An arginine on one of the target's strands lies at the centre of this site, with aliphatic side chains to one side and a cluster of aromatic rings to the other. The target is a DUF6314 domain-containing protein from Roseivivax, and the design is a 76-residue minibinder. All structures and binding outcomes here are computed, and none is measured.

Target sequence: MRANPSPRPSAGPPRHLFDFEGCWRFRRKILDRTLGQLSQGQGSVNLVRDGEGLIYDEEITLSLPGQKPITGTRRYLWTAHPRGVEIFFDDGRPFHLMDLSEPQPSDLHDCAPDRYQVIYDLADWPVWGAVWEVRGPRKDYRMDTLFVRAKGSE

Starting binder: MKKKKRVRAKLTFEDGTILENYNDGTIRIKNLGPDREFTVSSIPDLFDLMFGTPDYEKATIKSDKPIKEVKIEIER

Modelled complex:
């Protein structure tokens, strides 16, 4: 066991950016309403300090129906905001805000002609989730992700 | 100073094919498998589906090998 003080207690929702720091495992489900298809995946996220922010590094393996799994990696920049966490694409463009004063933070990212709506659920912290609803001329899907802390870094 | 080009998202397929999305909006296809086909206009949508988030408005597709327009089979 490391000699570190214990990490943030599991009681109560996160209050600020650095409550998210560390390694997370996740499971993801994608319901594509255009095709009527359900895809499932799992992976991990490392949220690692970089200056005053966190770098969000995701790795996922996704199983599409009738296909071999695809693995992917993705990066975002998470920054402190007076109301919680502001999330940026890794080139610095704003993406959305997670308002930690709300029990289920939500936001909308409009990337015409597509629209991306997110709702987070922080009530069972350190188990937390995100639901994306994505609509556009060629898109109609819902993506549910559930995060838990990775074992071994507790 | 000058912007560093870096991979911001990557997909790897079982046949070794790699799609890399860069922070300047470009997508590169690497190690394209001999039997693998993509519909080029759908490649940005595949990144979107995998991660549920947009990261580019338009993509410039580059490959270290000749590519042809193909379709990714997402089930119907």

That arginine is the target's R74. The binder's first strand pairs with the target's backbone at T71, T73 and R75, while a binder helix and the loop after it cover the target's I60, L62, F89, Y116 and Y141. Mutations always refer to the binder, and each variant is compared with the baseline, the best design so far.

## Variant 1: T12E+D55E

Binder T12 pairs backbones with target T71, and binder D55 forms salt bridges with target R74 and R93 while resting against R74 and F89. Predicted binding stays about level, so the baseline stands. E12 keeps the strand pairing and E55 keeps the salt bridges, though not the packing. Preserving those polar contacts may be enough.

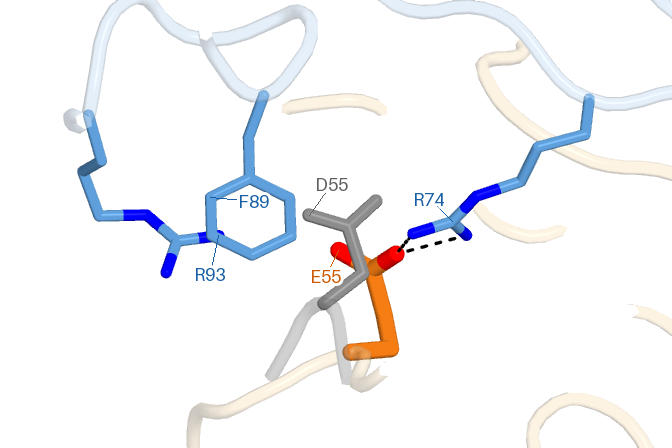
D55E beside target R74, F89 and R93, with the old side chain gray, the new one orange and the target's residues blue. Dashes in these pictures mark polar contacts in a single prediction; some don't hold up in repeat predictions, and the text doesn't count them.

## Variant 2: R8N+D48I

Binder R8 pairs backbones with target R75 and touches D90, close to the like charges of R74 and R93. Binder D48 hydrogen-bonds to target Y116 and Y141 and forms a salt bridge with K139. The modelled interface is essentially unchanged, and neither mutation is kept. N8 only grazes the target, and I48 lies against target K139 and Y141. Nonpolar contact and relief of repulsion may offset the lost bonds.

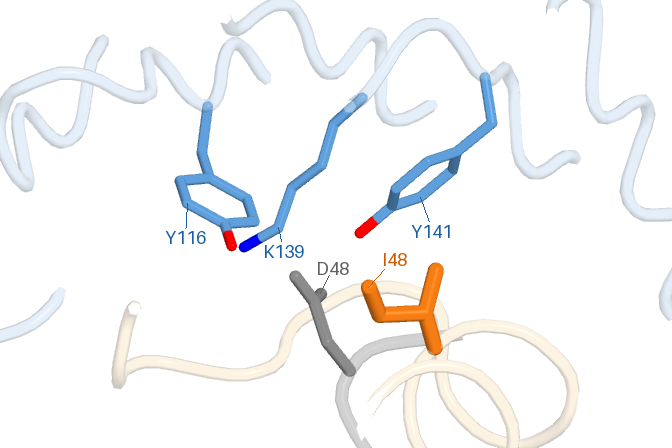
D48I with target Y116, K139 and Y141.

## Variant 3: E57K

Binder E57, in a loop, has no lasting contact with the target. This charge reversal is predicted to impair binding and is dropped. The variant has no reliable placement on the target. Direct contacts do not explain this, though added positive charge may be unwelcome at a site rich in arginine and lysine.

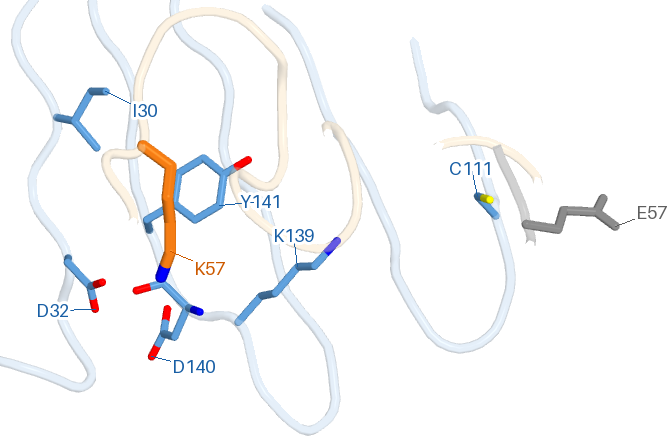
E57K laid onto the earlier pose, with target D32, C111, K139 and Y141.

## Variant 4: E14D+T53S+P54V

Binder E14 touches target K68, and binder T53 hydrogen-bonds to target Y76 and rests on Y76 and F95. Binder P54 nestles among target F89, F95, H109, C111 and Y116. Computed binding hardly moves, and the baseline remains. D14 still touches K68 and S53 makes a backbone hydrogen bond with Y76, but V54 gives up the proline's packing. A gain at one position could be masking a loss at another.

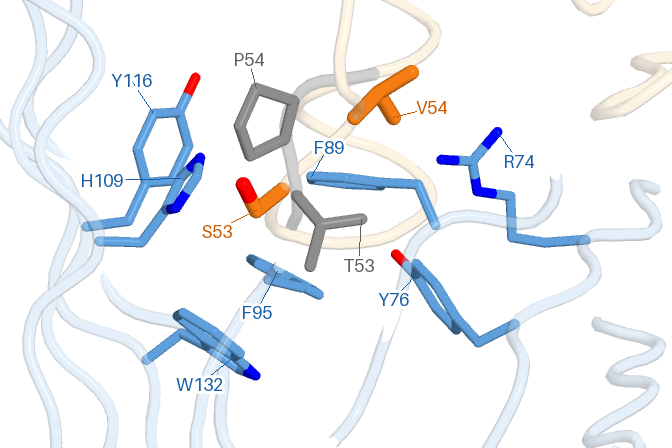
T53S+P54V with target Y76, F89, F95, H109 and Y116.

## Variant 5: E14L

Binder E14 leans on K68 in a target loop. The change has no appreciable effect on predicted binding and is not retained. Leucine leans on the same lysine, suggesting that this contact does not need a negative charge.

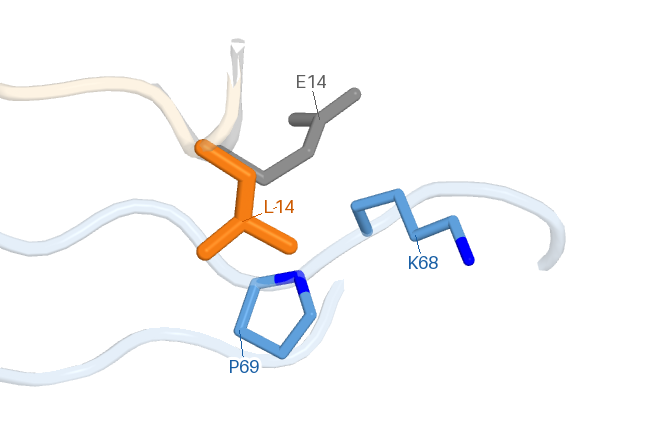
E14L next to target K68 and P69.

## Variant 6: N23L+Y56R+E75K

Binder N23 and Y56 just brush target D91 and R93, respectively, and binder E75 touches target G66. The modelled interface holds steady, leaving the baseline in place. L23 now meets target D90 and D91, while K75 loses contact. R56 gains a salt bridge with target D91 but sits near R93, so attraction and repulsion may cancel.

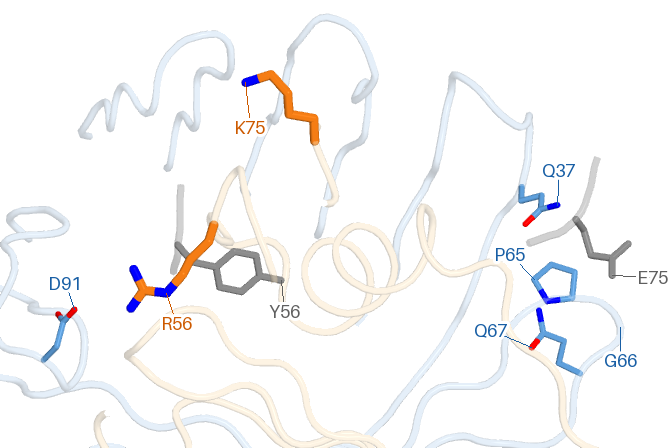
Y56R+E75K with target G66, Q67 and D91.

## Variant 7: K10I+E75D

Binder K10 pairs backbones with target T73, and binder E75 rests on target G66. Computed binding goes down, and the pair is discarded. The model cannot place this variant with confidence. Since lysine at binder position 75 was tolerated in variant 6, K10I is the likelier cause, but it is not tested alone.

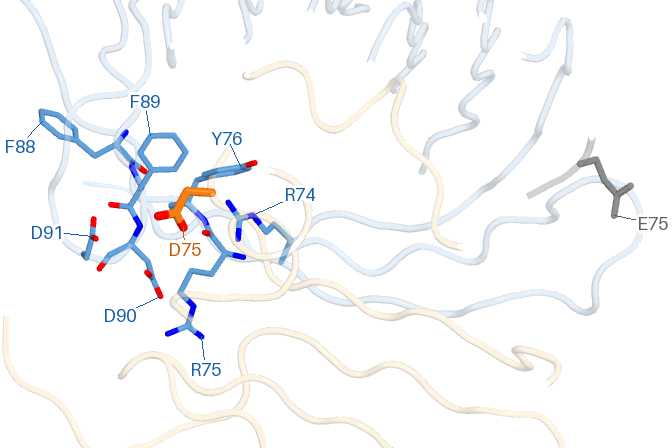
E75D laid onto the earlier pose, with target R74, R75, F89 and D90.

## Variant 8: F13E+I74D

Binder F13 lies against target I70, and binder I74 against target L35. Together the mutations are predicted to impair binding, so neither carries forward. No dependable pose emerges. Both put a carboxylate where a hydrophobic side chain met a hydrophobic partner, which probably carries a cost in shedding water and may also disturb the binder's fold.

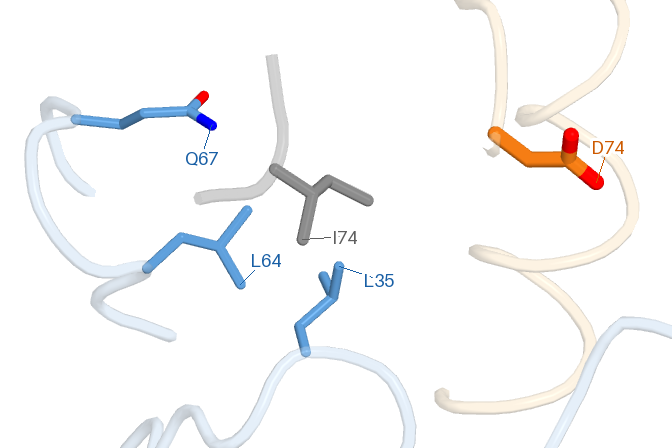
I74D laid onto the earlier pose, with target L35, L64 and Q67.

## Variant 9: T53S

Binder T53 hydrogen-bonds to target Y76 and packs against Y76 and F95. The modelled interface improves, and T53S enters the baseline. Serine keeps the bond to Y76 and adds one to target R74, while binder D48 settles against target Y141. Removing the methyl group may let the loop fit more easily. In variant 4, the accompanying mutations may have hidden this benefit.

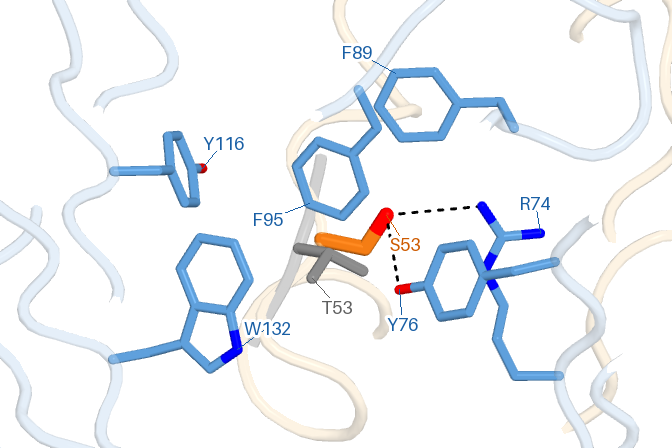
T53S with target R74, Y76, F89 and F95.

## Variant 10: F51L

Binder F51 covers target I60 and the stretch from G72 to R74. Computed binding falls sharply, and phenylalanine stays. The variant finds no convincing pose. Glycine leaves open space on a strand's surface, and a broad, flat ring probably fills it in a way that leucine cannot.

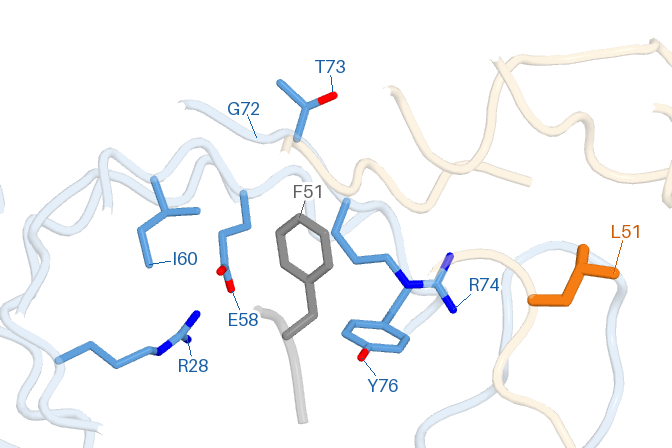
F51L laid onto the earlier pose, with target I60, G72, T73 and R74.

## Variant 11: G52P+D55E

Binder G52 only skims target F95, Y116, W132, Y141 and M143. Binder D55 forms salt bridges with target R74 and R93 and touches F89. This pair is predicted to improve binding and joins the baseline. P52 packs against target Y116, W132, Y141 and M143, and E55 keeps the salt bridges, although binder S53 loses its bond to target Y76. Proline plausibly fills a hydrophobic hollow and stiffens the loop. D55E brought no gain in variant 1, which points toward G52P without isolating it.

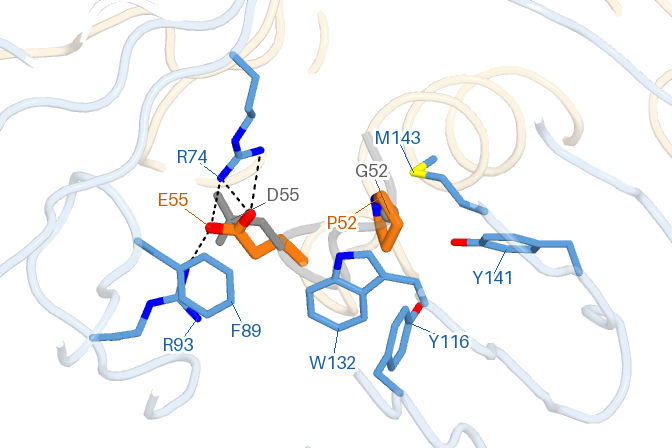
G52P+D55E with target R74, R93, Y116, W132, Y141 and M143.

## Variant 12: R8V+L11I

Binder R8 pairs backbones with target R75, near R74 and R93, and binder L11 rests on target I70. The modelled interface deteriorates badly, and both mutations are set aside. No pose is trustworthy enough to show contacts. Branching close to the backbone at position 11 could spoil the fit against target I70, but the two effects cannot be separated.

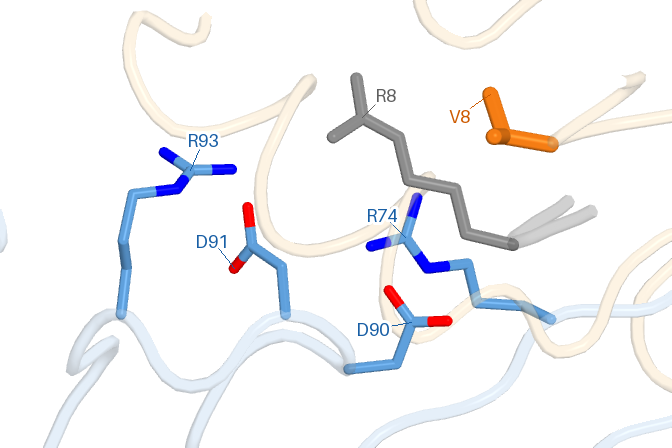
R8V laid onto the earlier pose, with target R74, D90, D91 and R93.

## Variant 13: R8K+L11Q

The same residues change: binder R8, paired with target R75, and binder L11, against target I70. Predicted binding drops steeply, so the baseline is unchanged. Placement is again uncertain. Lysine preserves the charge at position 8, and asparagine was tolerated there in variant 2, so losing L11 is the more plausible cause in both this variant and the previous one.

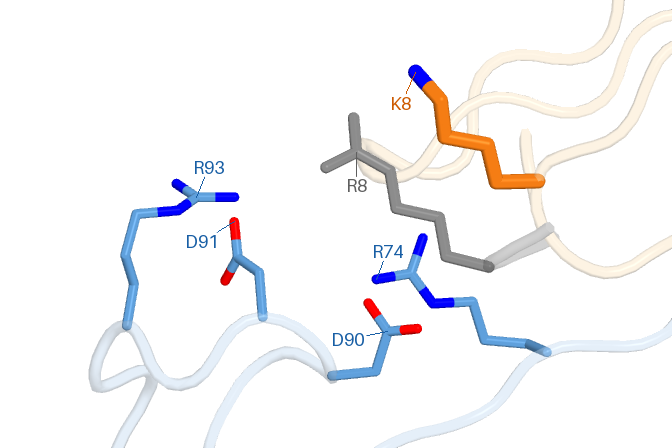
R8K laid onto the earlier pose, with target R74, D90, D91 and R93.

## Variant 14: M50N

Binder M50, in the helix, packs against target L62. Asparagine is predicted to impair binding severely and is rejected. The model no longer settles on a pose. A short, polar amide is probably a poor substitute for a long, flexible, nonpolar side chain on this aliphatic patch.

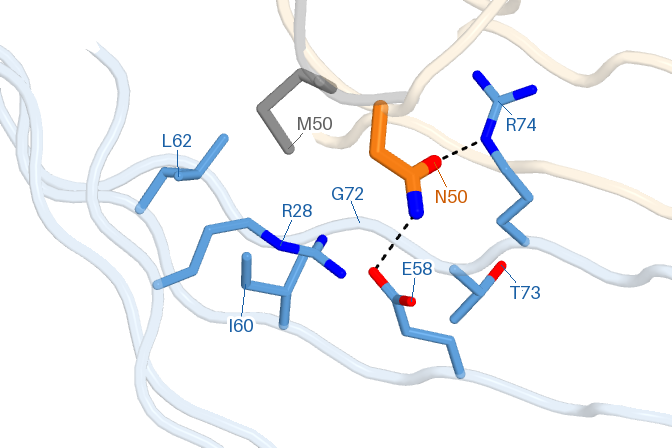
M50N with target R28, I60 and L62.

## Variant 15: F13L+N21R+I74V

Binder F13 contacts target I70, binder N21 grazes target R74, and binder I74 by now has no persistent contact. Computed binding goes up, and all three mutations pass into the baseline. L13 only brushes I70, and neither R21 nor V74 holds a target contact. The pose shifts, however: binder R8 gains a salt bridge with target D91 and binder A9 meets target R74, while binder L11 leaves target I70. The benefit seems indirect and cannot be assigned to one mutation.

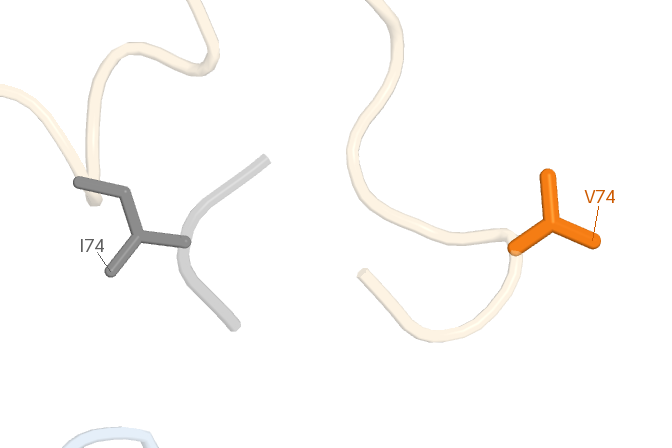
I74V with the old binder laid onto the new pose and no target residue near enough to draw.

## Variant 16: D45E+D48E

Binder D45 forms salt bridges with target R138 and K139. Binder D48 also pairs with K139 and hydrogen-bonds to target Y116 and Y141. With both acids lengthened, the modelled interface deteriorates markedly, and the aspartates stay. E45 retains only R138, while E48 keeps its polar bonds. The contacts explain little of so large a loss, though longer side chains may displace the helix, as binder A9 and P54 also lose some packing.

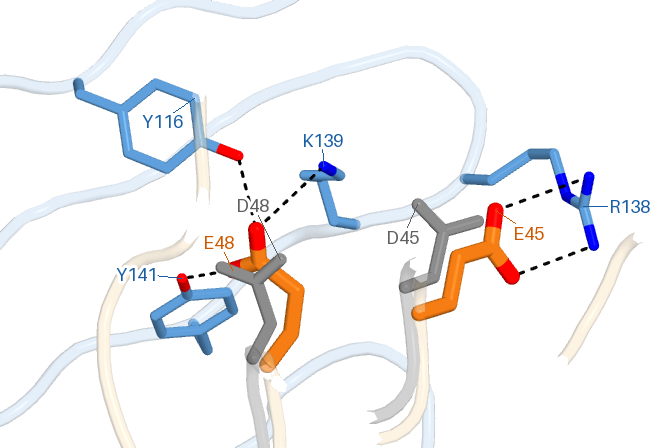
D45E+D48E with target Y116, R138, K139 and Y141.

## Variant 17: R8V+I72K

Binder R8 pairs backbones with target R75, touches R74 and D90, and forms a salt bridge with D91. Binder I72 makes no steady contact. The mutations are predicted to improve binding and become part of the baseline. V8 keeps the strand pairing and the contact with D90, while K72 holds no target contact. Valine suits a strand and removes a positive charge beside target R74, which may outweigh the lost salt bridge. R8V also appeared in variant 12, but with L11I and before the pose shifted, so its own contribution remains uncertain.

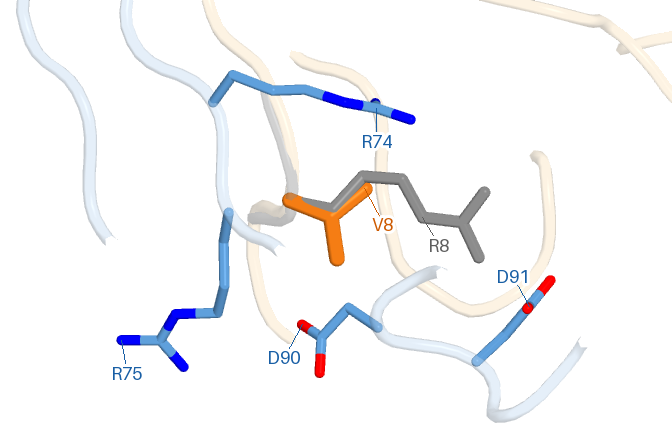
R8V with target R74, R75, D90 and D91.

## Variant 18: E55R+E57R

In the current baseline, binder E55 merely grazes target C111 and binder E57 has no stable contact. Computed binding goes down substantially, and the glutamates are retained. R55 packs against C111 and R57 finds no partner, while binder D45 loses its salt bridge with target K139 and binder D48 its bond to target Y116. As with E57K, positive charge in this loop appears to suit the basic site poorly.

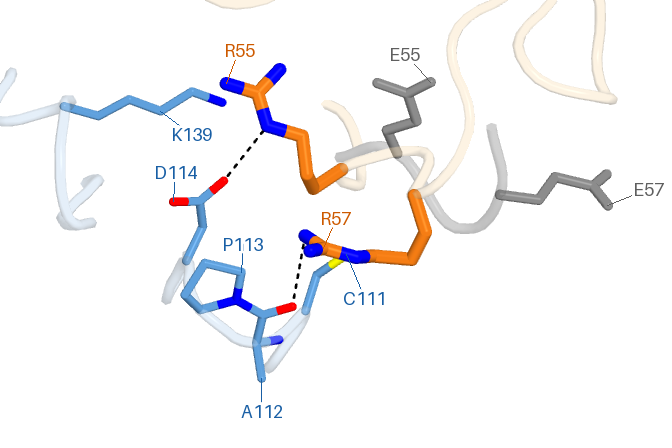
E55R+E57R with target C111, D114 and K139.

## Variant 19: P54M+E55S

Binder P54 sits among target F89, F95, H109, C111 and Y116, and binder E55 lightly touches target C111. The modelled interface deteriorates greatly, so neither mutation is adopted. M54 reaches only target F89 and R93, and S55 hydrogen-bonds to target D114. Losing the proline's fit may contribute, but P54V was tolerated in the different setting of variant 4, so methionine's length or the lost negative charge could also matter.

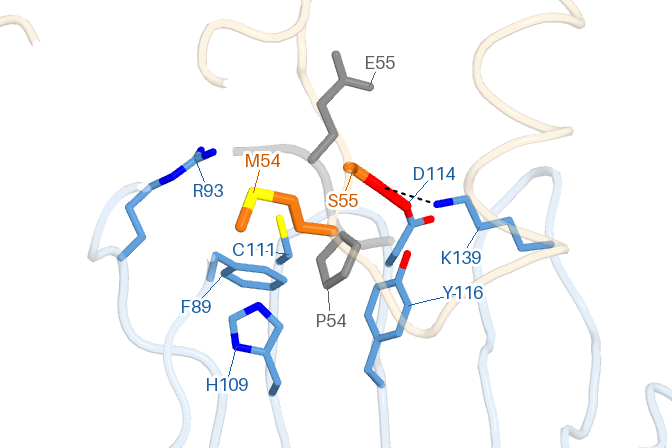
P54M+E55S with target F89, R93, H109, C111, D114 and Y116.

## The resulting design

The best design is variant 17, which carries R8V+F13L+N21R+G52P+T53S+D55E+I72K+I74V. Its interface is modelled with confidence, and its predicted binding is far better than that of the starting binder.

Final binder: MKKKKRVVAKLTLEDGTILERYNDGTIRIKNLGPDREFTVSSIPDLFDLMFPSPEYEKATIKSDKPIKEVKKEVER

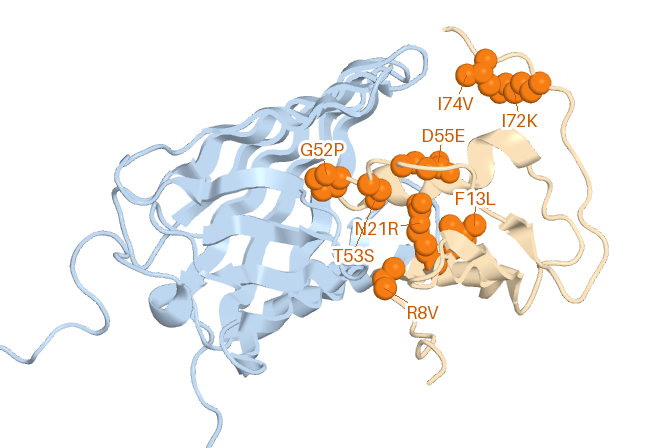
The whole final complex, with the target pale blue, the binder pale orange and side chains that differ from the start as orange spheres.

## What this target wants

The predictions favor a binder strand whose positions 8, 10 and 12 pair with the backbone of target R75, T73 and T71. Valine suits position 8 in the final setting. Leucine is the safest choice at binder position 11, even though its direct contact disappears.

The clearest side-chain preferences are binder M50, a long nonpolar group against target I60, L62 and I70, and binder F51, an aromatic ring over target G72 to R74. Next come a compact proline at binder position 52 against target Y116, W132 and M143, a small serine at 53, and a proline at 54 among target F89, F95 and H109. Aspartates at binder positions 45 and 48 engage target K139, with D48 also bonding to target Y116 and Y141, although isoleucine at 48 was tolerated alongside R8N.

The predictions argue against shrinking F51, putting a short polar group at position 50, lengthening both helix aspartates together, or placing acids at both 13 and 74 of the binder. They also favor keeping the binder's loop at positions 55 and 57 acidic, even where it barely reaches the target.